The target is a STAS/SEC14 domain-containing protein from Thalassotalea.

Target sequence: MLYRLSFGYIKKLSENTAEVIVNNNVTFTLEMVEEYETFLQQHYSNKLGILVNKINRYTYTPEAQLCIGSLSNIAAFAIVHYHPFDAKQTNILAHARSVDKLNMKTFDGYQLGRECALNWLKLELQNCHS

Starting minibinder sequence: GLSANEALIKLKEYAASQKGLSKDEKMKVLRLAIKGLRALTAGDEEKSLEYLKEANRVYQENSSSKDPVTEEENVEKLLEIVRKAQ

In silico complex, binder last:
């Protein structure tokens, strides 16, 4: 099922997996982080894997970078890239969050990245029970 | 002074140092502190202080620490950071 939010879409892929697509040219704000998290808390009650599908180009405000992805039930983020800009933005986020040790992995969308990302999320969700 | 980005880093460090809070509660502290910073940058000193006091209330209501930091100490630490960014 697909849900429209202010910044784009979230697809509920399963009871434990959500796909996030942000619209082109969005600057992702702290308010959008809050909207995103309210949605996830309303629709998911268990451990959650997030597929961030970067089919569009977008950025984060500095404060959103520090706050995104902090819900405690998020076990893993899989980031699918289609453009060097996406990789640059993911590296900036990873650097800003290095002390938080976010469980993030990047995938090349042109090398079966979405399929690989979903498989990796399934493994990470299985491992979070230990 | 601090740049805006340096202030954000110091607020992140402040929230992470809040003993006796869960990860989610530390994030609530951080977000309220950031809102305090943004309000002060916009010239709204009263709203800024409201946010910083609310960040402290999250700490006071939820911390399991046996030697808790007082409201005055917490709010003064936050004010120091946000004022230096101006």
């Amino acid at each position: 099922m697909l849900y429209r939010l202010s910044f784009g879409y979230i697809k509920k892929l399963s009871e434990n997996t959500a796909e996030v697509i942000v619209n082109n040219n969005v600057t992702f704000t702290l308010e959008m982080v809050e909207e995103y998290e309210t949605f996830l808390q309303q629709h998911y009650s268990n451990k959650l894997g997030i597929l961030v599908n970067k089919i569009n180009r977008y950025t984060y405000t500095p404060e959103a970078q520090l706050c995104i992805g902090s819900l405690s039930n998020i076990a893993a983020f899989a980031i699918v890239h289609y453009h060097p800009f996406d990789a640059k933005q993911t590296n900036i986020l990873a650097h800003a969050r290095s002390v938080d040790k976010l469980n993030m992995k990047t995938f090349d969308g042109y090398q079966l990245g979405r399929e690989c990302a979903l498989n990796w999320l399934k493994l990470e969700l299985q491992n979070c029970h230990s | 002074g601090l740049s805006a980005n340096e202030a954000l880093i110091k607020l992140k460090e402040y929230a992470a140092s809040q003993k006796g809070l869960s990860k989610d509660e530390k994030m609530k502290v951080l977000r309220l502190a950031i809102k305090g910073l943004r309000a002060l940058t916009a010239g709204d000193e009263e709203k800024s202080l409201e946010y910083l006091k609310e960040a402290n209330r999250v700490y006071q209501e939820n911390s399991s620490s046996k030697d808790p930091v007082t409201e005055e100490e917490n709010v003064e630490k936050l004010l120091e950071i946000v004022r230096k960014a101006q």

All structures and effects described here come from computational assessment of the interface, not from experiment.

The first candidate carried R38V in the binder's second helix, where Arg38 formed a salt bridge with target Glu31. It scored below the starting design, which remained the parent. No binding mode could be modelled reliably, but valine is short and uncharged and could not have kept that bridge.

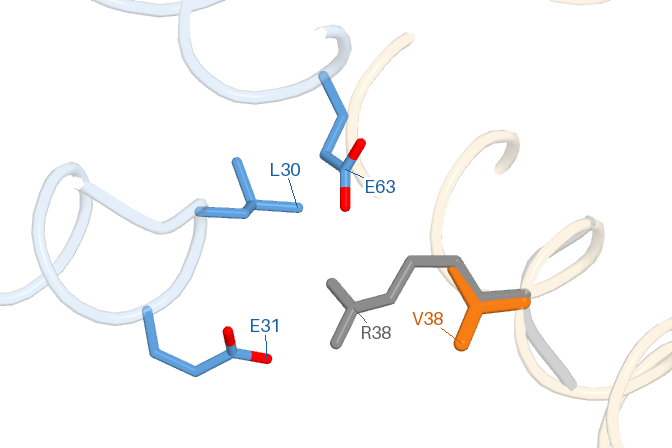
R38V laid onto the parent's pose near target Leu30, Glu31 and Glu63, with the old side chain gray, the new one orange and target residues blue. Each close-up shows one of several predicted models, with close polar atoms joined by dashes; the text follows the consensus of the predictions, so the two can differ.

L8Y/K12T altered the first helix. Binder Leu8 lay against target Pro62, Glu63 and Leu66, while Lys12 paired with target Asp100 close to the like-charged Arg97. The combination was predicted to be damaging. Its placement was uncertain, and either tyrosine's bulk or the missing charge could have been responsible.

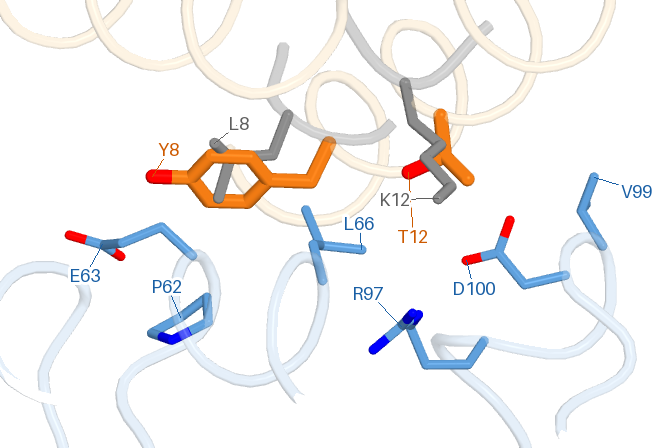
L8Y/K12T with target Pro62, Glu63, Leu66, Arg97 and Asp100.

R31K/I34R changed the middle of the second helix. Binder Arg31 bridged to target Glu37, rested on Cys67 and hydrogen-bonded to its backbone, and Ile34 leaned on target Glu63. This candidate scored far below the parent and gave no dependable model. Lysine may have been unable to reproduce arginine's spread of hydrogen bonds, though losing the compact isoleucine could also have mattered.

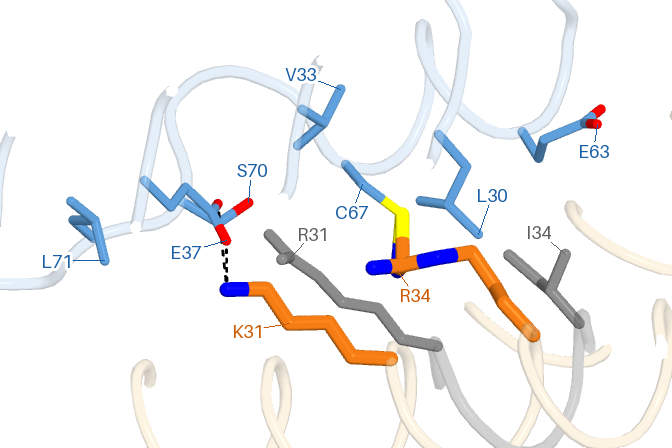
R31K/I34R with target Glu37, Glu63 and Cys67.

L8M/K12M put methionine in place of both the leucine beside target Pro62 and the lysine paired with Asp100. The result fell below the parent. With the arrangement unresolved, one can only infer that flexible nonpolar chains did not make up for the original packing and charge.

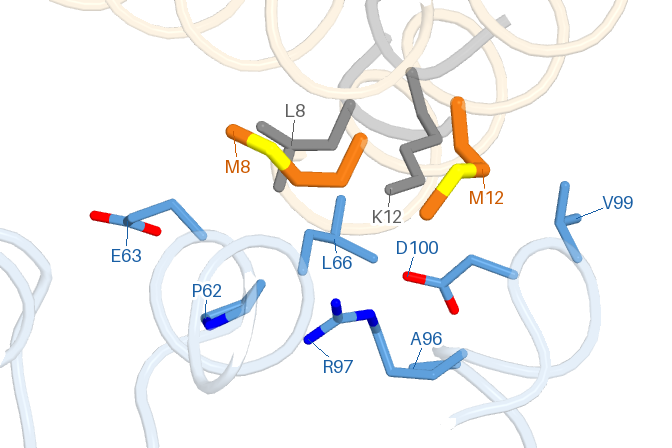
L8M/K12M with target Pro62, Glu63, Leu66 and Asp100.

In D24V/L30P, binder Asp24 had hydrogen-bonded to the side chain and backbone of target Ser72, and binder Leu30 had only grazed target Leu66 and Cys67. The prediction was severely damaging, with no trustworthy complex. Proline probably disturbed the second helix, although valine also gave up the hydrogen bonds.

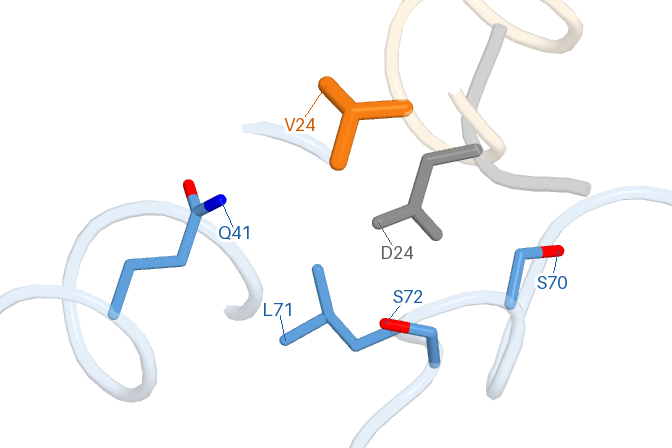
D24V with target Ser70, Leu71 and Ser72.

D24E/R38A modified the binder's links to target Ser72 and Glu31, respectively. It scored below the parent and could not be positioned with confidence. As with valine earlier, the salt bridge from position 38 was necessarily lost, but the longer acid at 24 may have contributed.

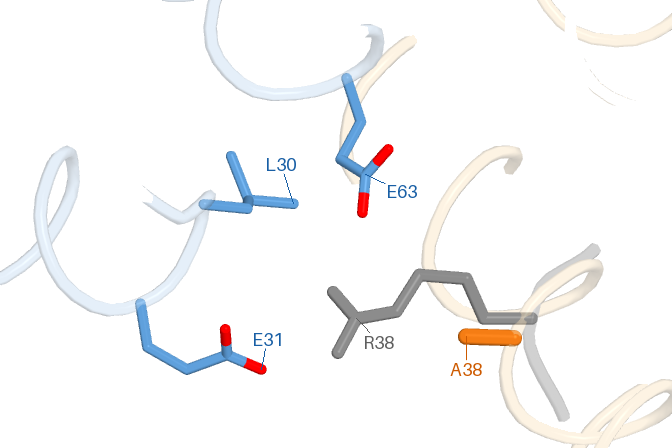
R38A with target Leu30, Glu31 and Glu63.

I9F/K35R combined a first-helix isoleucine that had no stable target contact with a second-helix lysine that bridged to target Glu34. It was predicted to be advantageous and became the parent. Arg35 reached both Glu31 and Glu34 of the target, and binder Arg31 added contacts with target Leu30 and Glu34. Arginine's broad charged group plausibly suited these clustered acids. Phe9 showed no consistent contact in this model, but the two substitutions were not tested separately.

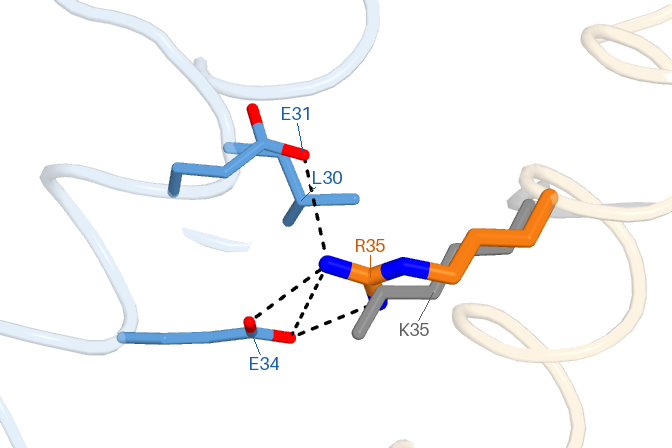
K35R with target Leu30, Glu31 and Glu34.

K12E alone reversed the charge that sat between target Asp100 and Arg97. The candidate scored below its parent. Glu12 merely brushed target Leu66 and formed no bridge with Arg97, suggesting that pairing with Asp100 was worth more than relief from the nearby positive charge.

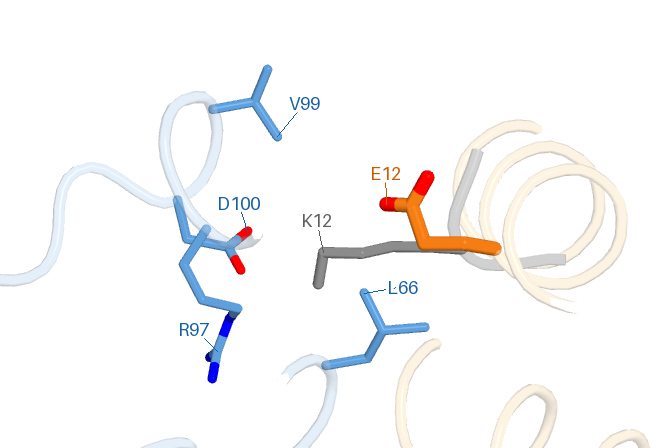
K12E with target Leu66, Arg97 and Asp100.

L8K/K12F replaced binder Leu8, then resting on target Pro62 and Glu63, together with the partner of Asp100. The pair was predicted to be damaging. Lys8 bridged to target Glu63 but left Pro62, and Phe12 settled on target Leu66 and Val99. Binder Lys23 and Leu30 also picked up packing against target Ser70 and Cys67, respectively. These additions apparently did not repay the lost Pro62 and Asp100 interactions.

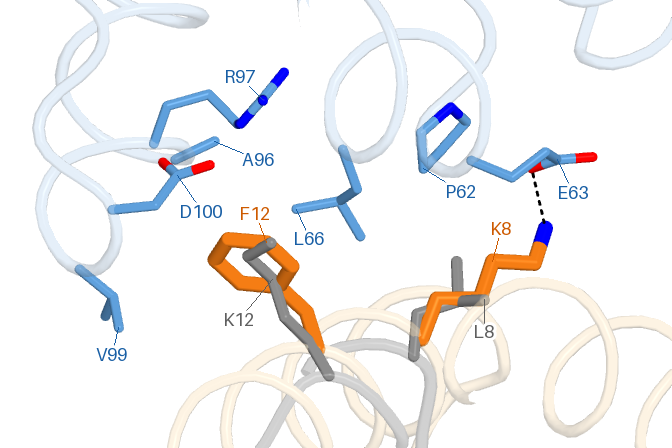
L8K/K12F with target Pro62, Glu63, Leu66, Val99 and Asp100.

R35I substituted the arginine spanning target Glu31 and Glu34. It scored far below the parent, and no credible binding mode emerged. A branched hydrocarbon cannot pair with either acid, so this position probably needed its positive charge.

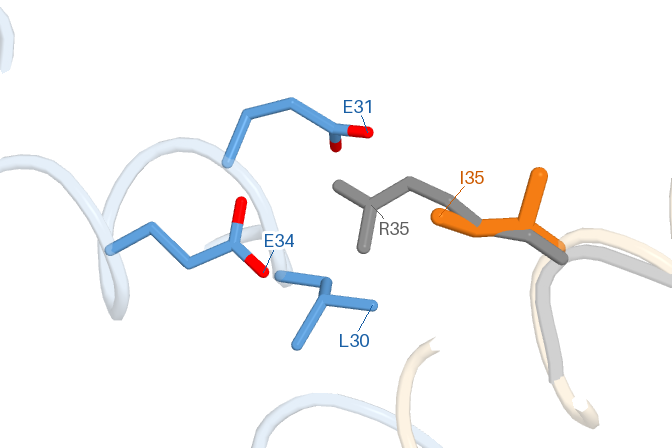
R35I laid onto the parent's pose near target Leu30, Glu31 and Glu34.

L30F enlarged the binder leucine that lay just within reach of target Leu66 and Cys67. Predicted to be strongly advantageous, it was carried forward. Phe30 sat firmly against both residues, while binder Asn5 gained contact with target Pro62 and Ile34 with target Leu30. The ring likely filled a nonpolar space that leucine had left partly empty.

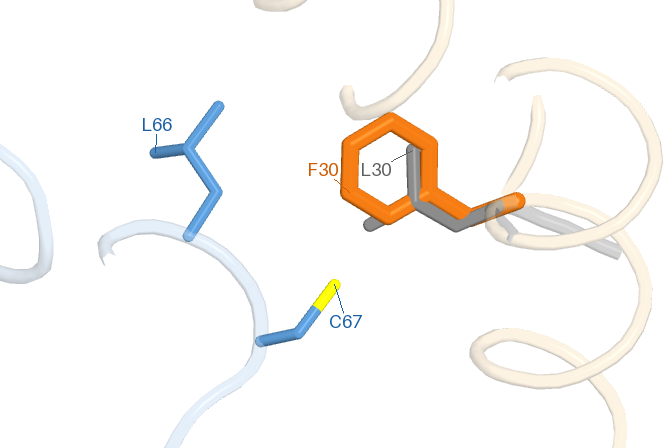
L30F with target Leu66 and Cys67.

R31E/R35Y replaced two binder arginines that together engaged target Leu30, Glu31, Glu34, Glu37 and Cys67. The candidate came out far below the parent and lacked a reliable placement. Removing both positive charges and pointing an acid toward the target's glutamates probably made the surfaces electrostatically incompatible.

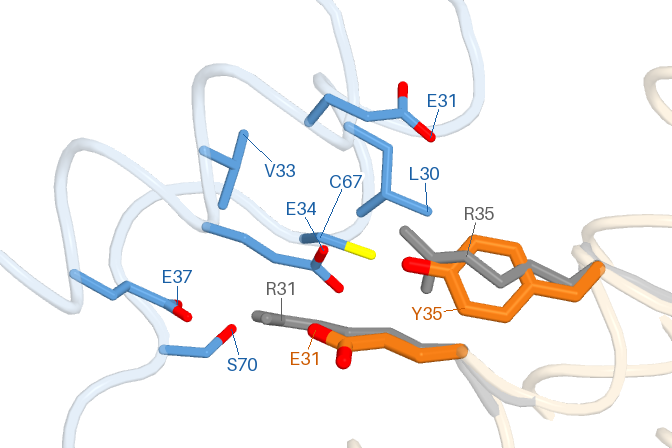
R31E/R35Y laid onto the parent's pose near target Glu31, Glu34, Glu37 and Cys67.

L8V/K12L shortened the binder residue on target Pro62 and Glu63 and replaced Lys12, which now touched Leu66 as well as Asp100. This was predicted to be damaging. Val8 kept its partners and Leu12 retained Leu66, but the salt bridge disappeared. Binder Phe30 gained target Glu63, whereas Phe9 lost a contact it had acquired with target Ala96, and Arg31 lost its hydrogen bond to the Cys67 backbone. Nonpolar packing again seemed a poor exchange for lysine's charge.

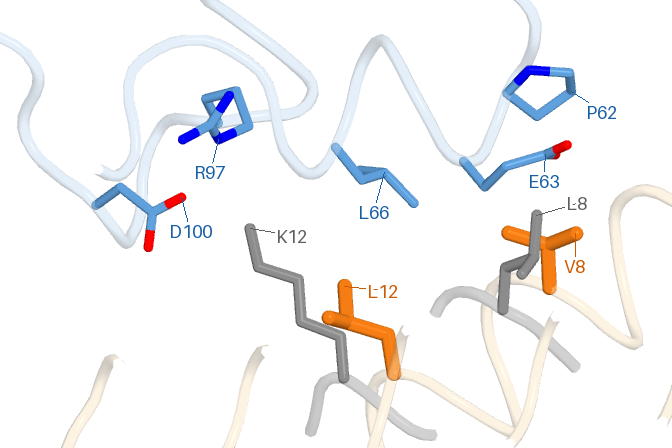
L8V/K12L with target Pro62, Glu63, Leu66 and Asp100.

F30W further enlarged the binder ring lying on target Leu66 and Cys67. It scored far below the parent. Trp30 touched the same residues, but binder Asn5 left target Pro62, Phe9 left Ala96, and Arg31 no longer bonded to the Cys67 backbone. The larger indole may have held the surrounding binder surface away from the target.

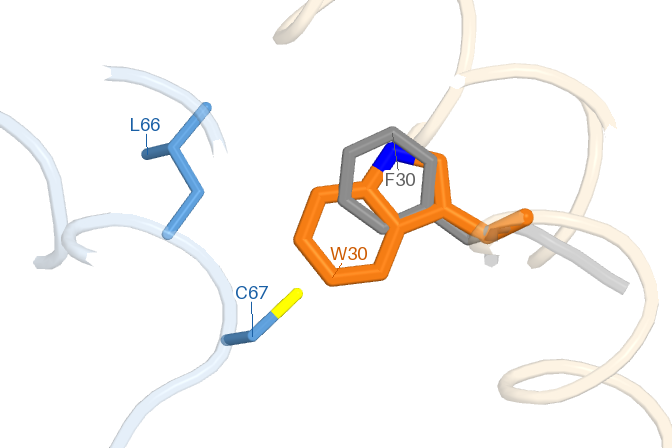
F30W with target Leu66 and Cys67.

D24N/M27P changed binder Asp24, by then only marginally touching target Ser70 and Ser72, and Met27, which lay across target Cys67 and Ser70. The predicted damage was large. Asn24 hydrogen-bonded to Ser72 and binder Arg38 gained a bridge to target Glu63, but Pro27 retained only Ser70 and binder Arg31 parted from target Glu34. Proline's short reach and helix strain are plausible causes, though it was not tested alone.

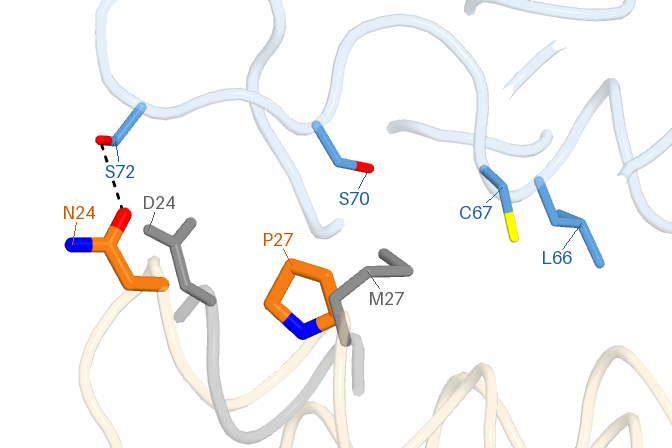
D24N/M27P with target Cys67, Ser70 and Ser72.

S65D/D67E affected a binder loop where neither original residue had a lasting target contact. The candidate scored above the parent and replaced it. The new side chains made no stable contact either, so the interface does not explain the gain.

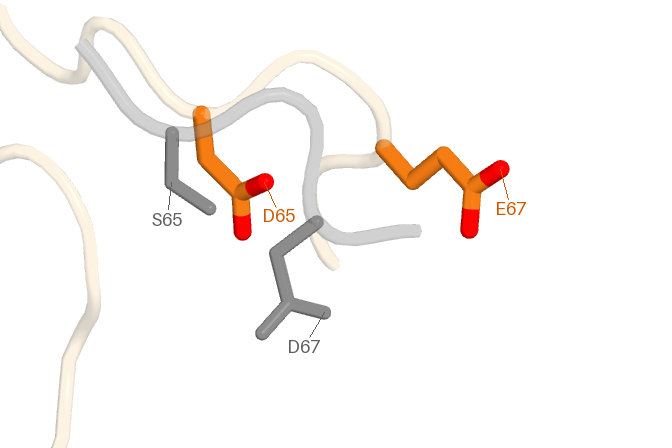
S65D/D67E, with no target residue close enough to be drawn.

M27L exchanged the binder methionine on target Cys67 and Ser70 for a branched side chain. It was predicted to be damaging. As with proline, only the Ser70 contact survived and binder Arg31 lost its bridge to target Glu34. Methionine's length and flexibility were probably what allowed it to reach Cys67.

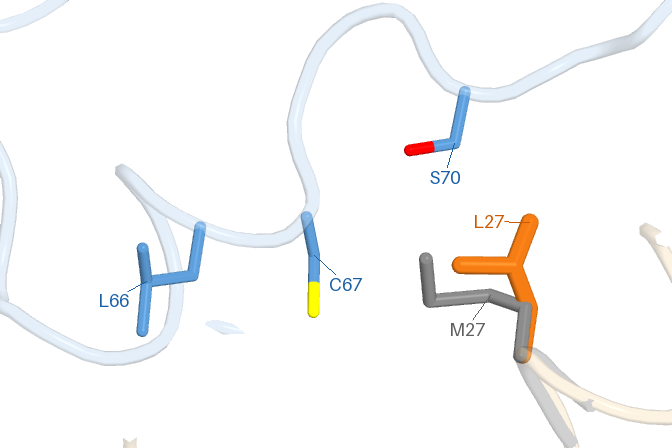
M27L with target Leu66, Cys67 and Ser70.

K12D/R31Y replaced the binder lysine paired with target Asp100 and the arginine linking target Glu34, Glu37 and the Cys67 backbone. It scored far below the parent, leaving the binding mode undetermined. Aspartate would be expected to repel Asp100 and tyrosine cannot keep arginine's salt bridges, but their shares of the loss are unknown.

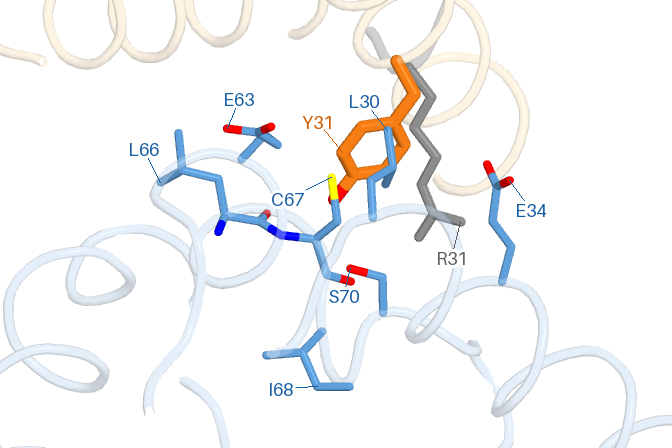
R31Y laid onto the parent's pose near target Leu30, Glu34, Glu63 and Cys67.

The best design overall carried I9F/L30F/K35R/S65D/D67E. It scored far above the starting design and had a confidently predicted interface.

Final sequence: GLSANEALFKLKEYAASQKGLSKDEKMKVFRLAIRGLRALTAGDEEKSLEYLKEANRVYQENSSDKEPVTEEENVEKLLEIVRKAQ

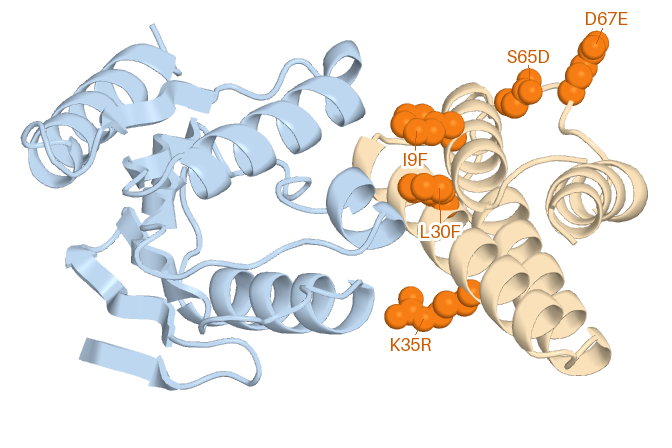
The final complex, with the target pale blue, the binder pale orange and the side chains that differ from the start as orange spheres.

The predictions favor a binder that covers the target's Leu66 and Cys67 with well-fitted nonpolar groups and meets the nearby acids with positive charge. Binder position 30 did best with phenylalanine, since leucine appeared too small and tryptophan too large, and position 27 preferred methionine. In the final model, binder Asn5 and Leu8 covered target Pro62, Phe9 lay on Leu66 and Ala96, and Ile34 rested on target Leu30 and Glu63, although none of these positions was varied alone.

Binder arginines at 31, 35 and 38 are favored opposite target Glu31, Glu34 and Glu37, with Arg31 also bonding to the Cys67 backbone. Lys12 is worth keeping for target Asp100 despite the neighbouring Arg97. The predictions argue against neutral or acidic replacements at these charged positions, proline in the second helix, and bulk beyond phenylalanine at position 30.